# A nanobody against Csm2, substitution by substitution

Our starting design was a 120-residue nanobody, modelled against a largely helical surface of Csm2, a CRISPR system protein from Thermococcus.

The target sequence: MGYNSFQGGGYSRNRGYQGQRQPPGNDKIEEIKRSAKNFFEWSAQERLQNAMELGKYLSHNLKTNQIRRVLEIARRIHLEIRRGKERDFVDDVVRMRYLLAYAVGKTTNRNQREALKNFYEILDQMLDVIMKPKDSEDLKPAEKFEIFYDFLQAVVAYHKFYGGVD

The starting nanobody: QVQLQESGGGLVQAGGSLRLSCAASGSISSALFMDWDRQAPGKQRELVATIFSNGGTNYADSVKGRFTISRDNAKNTVYLQMNSLKPEDTAVYYCNAFGFTSGGRLKDYWGQGTQVTVSS

Here is the predicted structure of the unmutated complex.
Amino acid sequence: MGYNSFQGGGYSRNRGYQGQRQPPGNDKIEEIKRSAKNFFEWSAQERLQNAMELGKYLSHNLKTNQIRRVLEIARRIHLEIRRGKERDFVDDVVRMRYLLAYAVGKTTNRNQREALKNFYEILDQMLDVIMKPKDSEDLKPAEKFEIFYDFLQAVVAYHKFYGGVD
Amino acid sequence: QVQLQESGGGLVQAGGSLRLSCAASGSISSALFMDWDRQAPGKQRELVATIFSNGGTNYADSVKGRFTISRDNAKNTVYLQMNSLKPEDTAVYYCNAFGFTSGGRLKDYWGQGTQVTVSS
Repeated sequence: MGYNSFQGGGYSRNRGYQGQRQPPGNDKIEEIKRSAKNFFEWSAQERLQNAMELGKYLSHNLKTNQIRRVLEIARRIHLEIRRGKERDFVDDVVRMRYLLAYAVGKTTNRNQREALKNFYEILDQMLDVIMKPKDSEDLKPAEKFEIFYDFLQAVVAYHKFYGGVD
Repeated sequence: QVQLQESGGGLVQAGGSLRLSCAASGSISSALFMDWDRQAPGKQRELVATIFSNGGTNYADSVKGRFTISRDNAKNTVYLQMNSLKPEDTAVYYCNAFGFTSGGRLKDYWGQGTQVTVSS
């Protein structure tokens, strides 16, 4: 485990895997990444805890406008669901997944780019699962999206709570 | 499973040129982007160049005008043409791809790196 930031000043021993390209990771974020495909199995307590940890991580690595951009894209889908106009829901979710991933490439700061990659990998797994009902008794995709939207709102709130900057 | 393999590194005189290649094995959606990063001894990794699926490119100021990133979609390979090389370009160069696999999941992939050494 390294120290709490990723720069060369006074830091050593942090990688272990061949050393060529081992950026230090946040162990909690890696755990969230591994479990994100099971998002709809998380308890309410787990959802809150993971939103807090993700929001805290992002507060040190992303500016407010970057994280609010994600929420704005999700909000458009949320509004279509509330208006009963979800006939293009599948296409809208697919479009969101590509838009988020493409936006990572527009970021020129290395640290912000890595934070966005981690964030969007987590979100992408959740969005992927939304369209894959387990059985006939599973929640509808739109109902799952609303749970995802609530989670995203919590992440944004914790980002601000932990002092995320503009 | 996707793997990235860099090649084309080596020793070159200042003012010379090298062409790096990054070949992807496996399936990566071409919807996103691929990067070249570099890390010099004792320095932090820096972003060198990006190429997007639509052909758009972006470059670090330190290499603009000297380096060109390009892509061959038929070979699933990205290139970095490095001209007018300087000793300051000495580094391990890493290929990175960020995109969807054939299974539809977003993933971040890194190569193992190739050494470029520019002698004065």

Every structure was computed, and every effect on binding was a judgement of that predicted interface, never a measurement. Numbering is sequential along each chain, with no antibody scheme.

The binder's Leu32, Phe33, Phe52, Phe98 and Phe100 covered the target helix running from Arg97 to Lys106, where small Ala101 and Gly105 left room for larger partners. Around that patch, binder Asp35 formed salt bridges with target Arg110 and Arg113, and binder Asp108 with target Lys117. Each trial began from the best design so far, which we will call the template.

## Trial 1: T50Y+F100R+D108K

With T50Y+F100R+D108K in place, the binder was predicted to fall far short of the template. Its Phe100 had rested against target Arg97, Tyr98 and Ala101. In a different pose, the new Arg100 and Lys108 paired with target Asp150 and Glu143, while binder Tyr50 met target Glu86. The new salt bridges evidently did not compensate for leaving the original site.

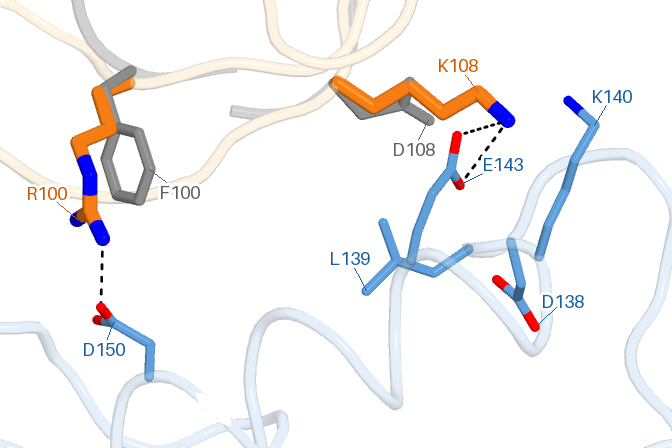
D108K and F100R near target Leu139, Glu143 and Asp150, with the old binder laid onto the new pose, old side chains gray, new ones orange and target residues blue. The close-ups each come from a single predicted structure, whose polar contacts are dashed; the discussion ignores those that don't recur across predictions.

## Trial 2: F98Y+D108S

In the calculations, F98Y+D108S appeared to compromise binding. The tyrosine kept the old ring's contacts with target Ala101, Val104 and Lys117, but lost Glu121 as the pose shifted. Binder Ser108, being neutral, gave up the salt bridge to target Lys117, a plausible cause of the decline.

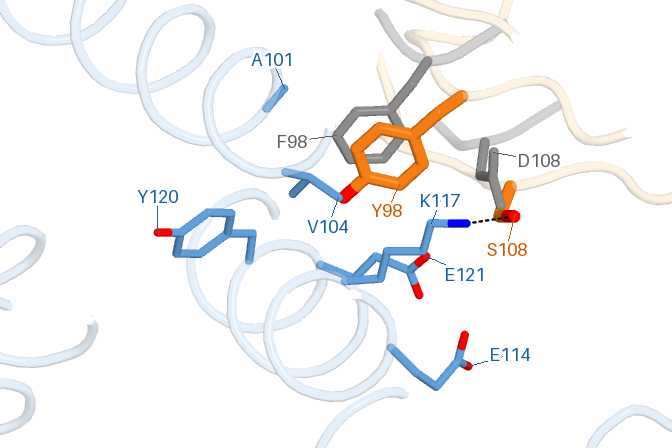
F98Y and D108S beside target Ala101, Val104, Lys117 and Glu121.

## Trial 3: D35W+F52E+G104Q

D35W+F52E+G104Q made predicted binding far worse. The binder could not be placed reliably, so we can only reason from what was removed: an aspartate pairing with two target arginines, a ring covering target Tyr102, Gly105 and Lys106, and a glycine sharing a backbone hydrogen bond with target Arg97.

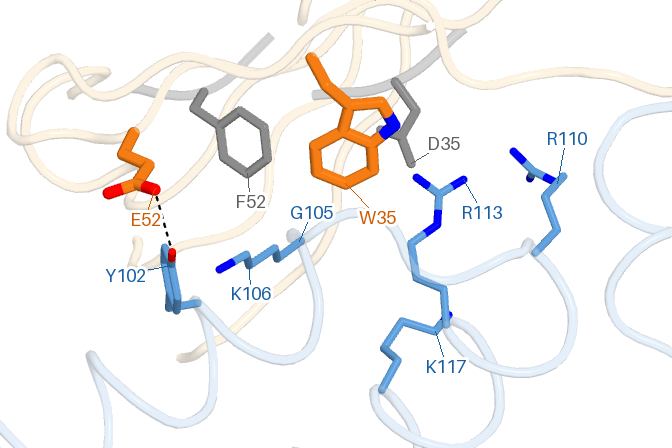
F52E and D35W with target Tyr102, Gly105, Arg110 and Arg113.

## Trial 4: L32V+F98Y+G104N

Once L32V+F98Y+G104N was made, recognition of the target was expected to improve. The pose shifted, and the binder's smaller Val32 reached target Tyr98 as well as Ala101 and Tyr102. Binder Tyr98 sat as in trial 2, and Asn104 only grazed target Arg97. Elsewhere, binder Arg105 gained a salt bridge to target Asp124, while binder Asn54 and Asn96 lost hydrogen bonds. No substitution could be credited alone, and all three entered the template.

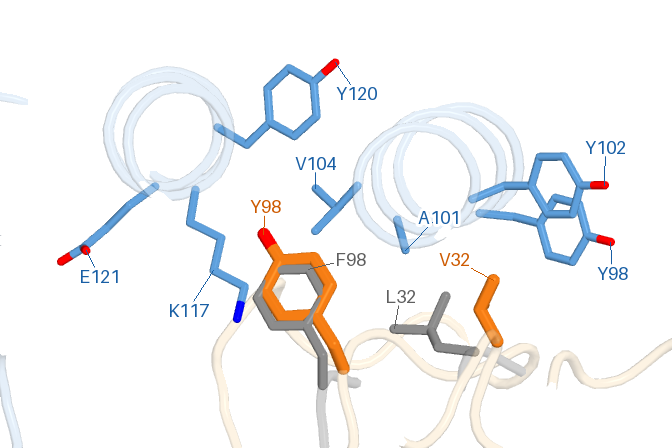
F98Y and L32V against target Tyr98, Ala101, Tyr102 and Val104.

## Trial 5: F33E+Y98H+N104F

Next came F33E+Y98H+N104F, modelled as a far looser binder than the template. No dependable pose emerged. Binder Phe33 and Tyr98 had both covered target Ala101 and Val104, and a carboxylate and a more polar ring probably suited that nonpolar surface poorly.

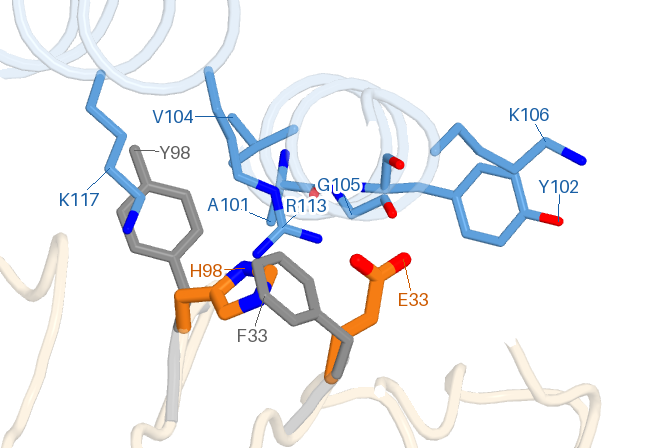
F33E and Y98H, with the variant laid onto the earlier pose, near target Ala101, Val104 and Gly105.

## Trial 6: T50Y+F52W

Following T50Y+F52W, the nanobody was predicted to bind far more weakly. Its Thr50 had hydrogen-bonded to target Arg113, and its Phe52 had lain over target Gly105. Enlarging both may have crowded the helix, though the resulting placement was too uncertain to tell.

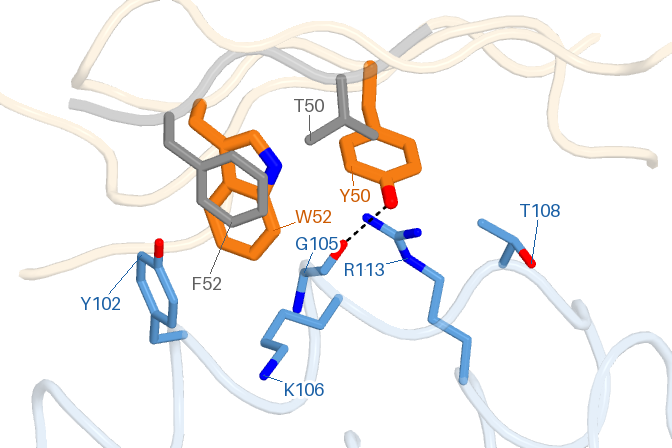
F52W and T50Y beside target Tyr102, Gly105 and Arg113.

## Trial 7: D35F+G103D+R105S

Carrying D35F+G103D+R105S, the binder was predicted to underperform the template badly. Its Asp35 and Arg105 had formed salt bridges with target Arg113 and Asp124. In the shifted pose, all three new residues made only glancing contact, so losing those charge pairs was a likely cost.

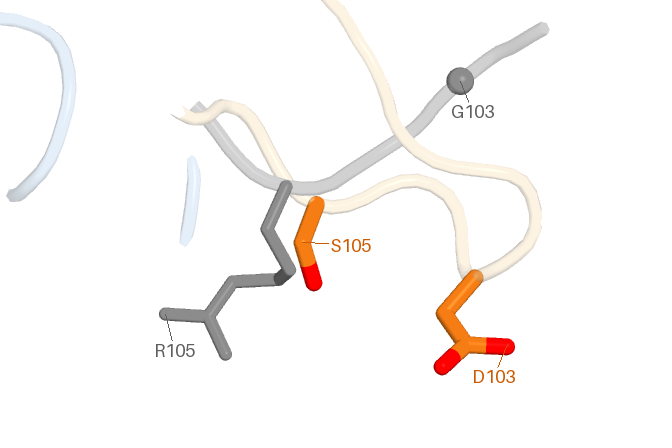
R105S and G103D, with the old binder laid onto the new pose and no target residue close enough to draw.

## Trial 8: F33W+R105Q+D108R

By computation, F33W+R105Q+D108R appeared to damage binding severely, leaving the pose unresolved. The binder's charged partners for target Asp124 and Lys117 were gone, and an arginine could have repelled that lysine. Tryptophan may also have been too large against target Val104 and Gly105.

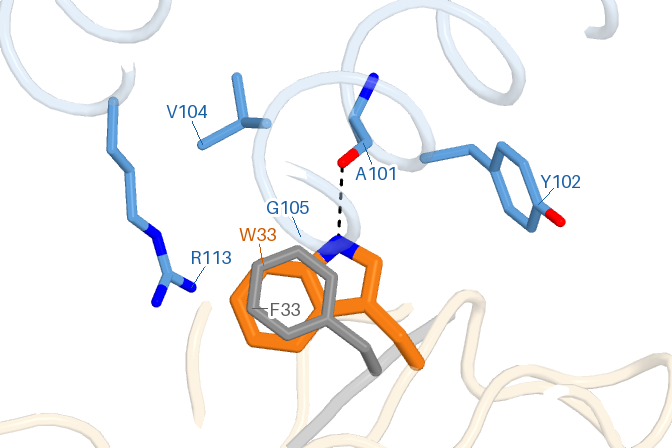
F33W among target Ala101, Val104, Gly105 and Arg113.

## Trial 9: T50Q+F52L+L106F

T50Q+F52L+L106F left modelled binding far worse. Binder Leu106 had nestled among target Arg97, Leu100, Ala101 and Asp124, where a rigid ring might not fit, and glutamine might have overshot the threonine's bond to target Arg113. Without a trustworthy pose, the three effects remained inseparable.

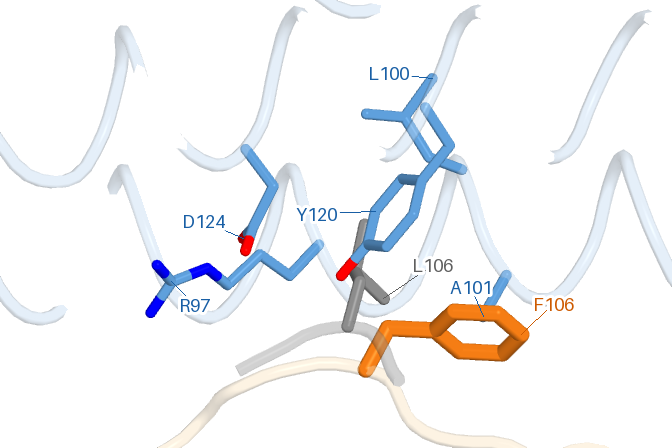
L106F with target Arg97, Leu100, Ala101 and Asp124.

## Trial 10: D35G+F52M+G103D

With D35G+F52M+G103D made, recognition was expected to deteriorate sharply. No clear arrangement was found. Glycine removed the binder's acidic partner for target Arg113, and flexible methionine replaced the ring over target Gly105; either could have contributed.

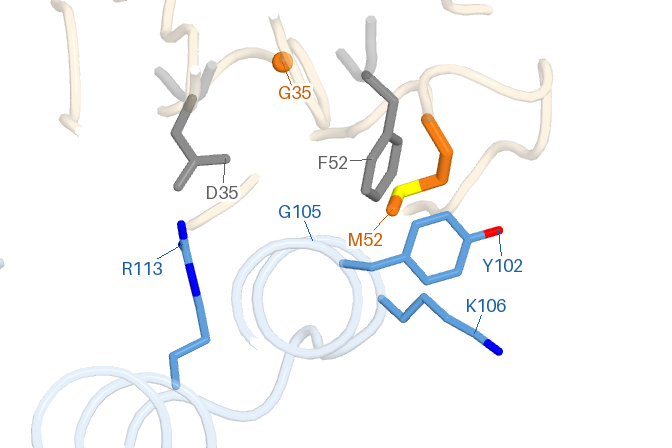
F52M and D35G near target Tyr102, Gly105 and Arg113.

## Trial 11: Y98R+R105L

Here we had Y98R+R105L, computed to be a far looser binder, with no settled position. The substitutions put a charge where a ring had covered target Ala101 and Val104, and a hydrocarbon where arginine had met target Asp124 and Asp128. Both looked like chemical mismatches.

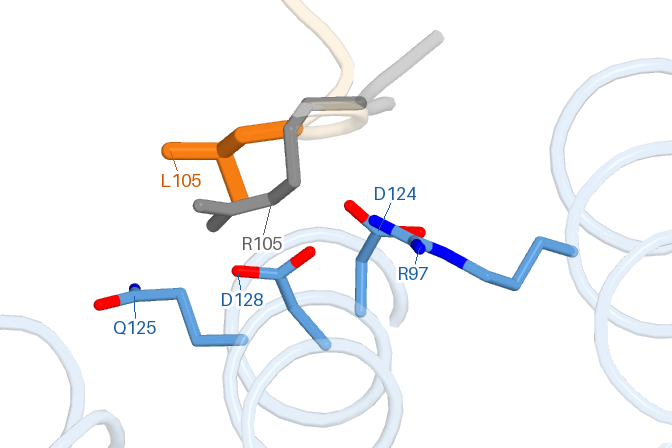
R105L beside target Arg97, Asp124, Gln125 and Asp128.

## Trial 12: N54D+N104S

After N54D+N104S, the nanobody was predicted to bind more strongly. Its Asn54 had merely brushed target Tyr102; in the shifted pose, Asp54 lay against that ring and hydrogen-bonded to the residue. Carboxylates are good acceptors for a tyrosine hydroxyl. Binder Ser104 remained marginal at target Arg97, so the aspartate seemed the likelier contributor, though it was not tested alone. Both joined the template.

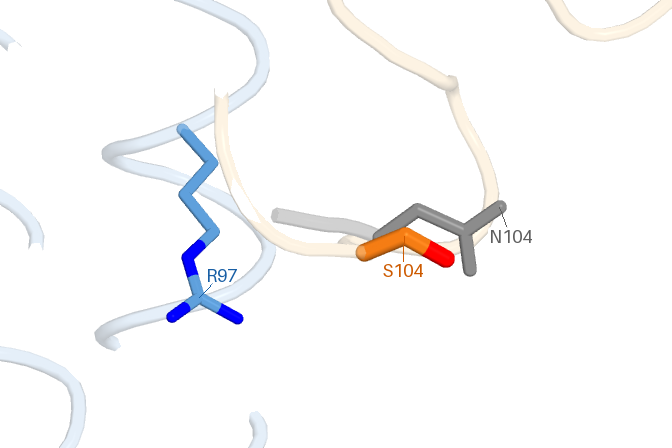
N104S next to target Arg97.

## Trial 13: F52L+F100W+K107R

With F52L+F100W+K107R in place, the design was predicted to outbind the template. Binder Phe100 had by now lost steady contact, whereas Trp100 spread across target Arg97, Tyr98, Ala101 and Asp124 and hydrogen-bonded to the aspartate. Tryptophan offers both a broader ring and an NH donor, which may have helped.

Binder Leu52 kept target Tyr102 and Gly105 but released Lys106, and binder Arg107 skimmed target Glu121. As the pose shifted, binder Asn58 gained a hydrogen bond to the backbone of target Gly105. All three substitutions were carried forward, their separate contributions unknown.

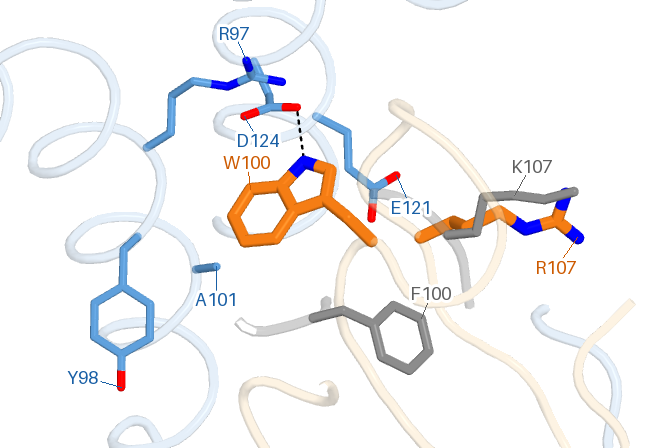
F100W and K107R, with the old binder laid onto the new pose, near target Arg97, Tyr98, Glu121 and Asp124.

## Trial 14: L52M+Y98R

In the modelling, L52M+Y98R appeared to impair binding greatly, and the binder could not be positioned with any certainty. Its Tyr98 had covered target Ala101, Val104 and Lys117 and hydrogen-bonded to Glu121. As in trial 11, arginine probably fitted poorly beside nonpolar residues and a lysine.

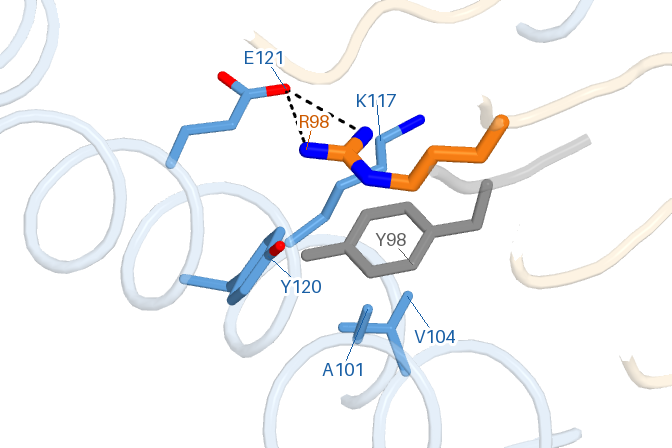
Y98R with target Ala101, Val104, Lys117 and Glu121.

## Trial 15: N58V+D108S

Given N58V+D108S, recognition was expected to decline steeply. Binder Val58 still touched target Thr108, but its side chain could not hydrogen-bond to target Gly105. Binder Ser108 again surrendered the salt bridge to target Lys117. The pose shifted and the binder's Tyr98 and Trp100 lost some packing, suggesting that these polar links had helped seat the rings.

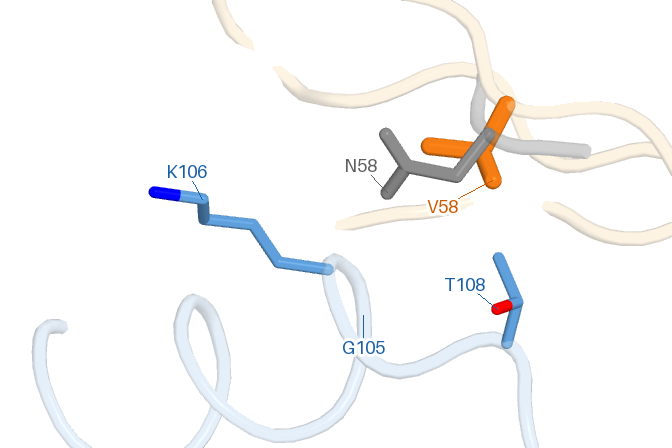
N58V beside target Gly105, Lys106 and Thr108.

## What this target wanted

The best design came from trial 13 and carried L32V+F52L+N54D+F98Y+F100W+G104S+K107R. It was predicted to bind far better than the start, with a confidently modelled interface.

Its sequence: QVQLQESGGGLVQAGGSLRLSCAASGSISSAVFMDWDRQAPGKQRELVATILSDGGTNYADSVKGRFTISRDNAKNTVYLQMNSLKPEDTAVYYCNAYGWTSGSRLRDYWGQGTQVTVSS

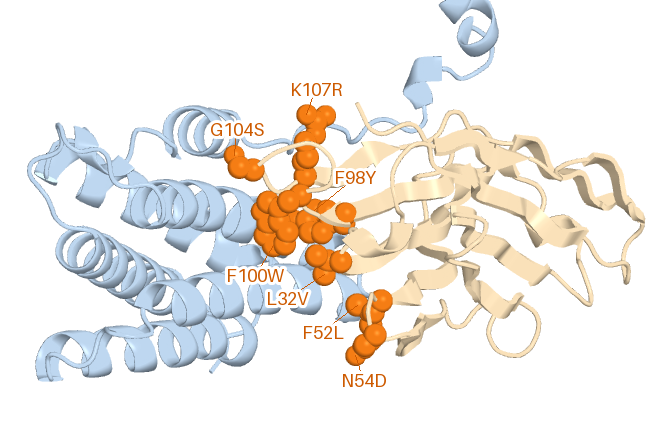
The whole final complex, with the target pale blue, the binder pale orange and the side chains that differ from the start as orange spheres.

The predictions favored a nonpolar cover over target Ala101, Tyr102, Val104 and Gly105. On the binder, that meant compact Val32 and Leu52, Leu106, and aromatic rings at 33, 98 and 100, the last two also hydrogen-bonding to target Glu121 and Asp124.

Around this core, they favored binder aspartates at 35 and 108 facing target Arg113 and Lys117, and short hydrogen-bonding side chains at binder positions 50, 54 and 58. They disfavored designs that charged the aromatic positions, enlarged binder Thr50 or removed either salt bridge. Because substitutions always came in groups, each of these preferences remained an inference.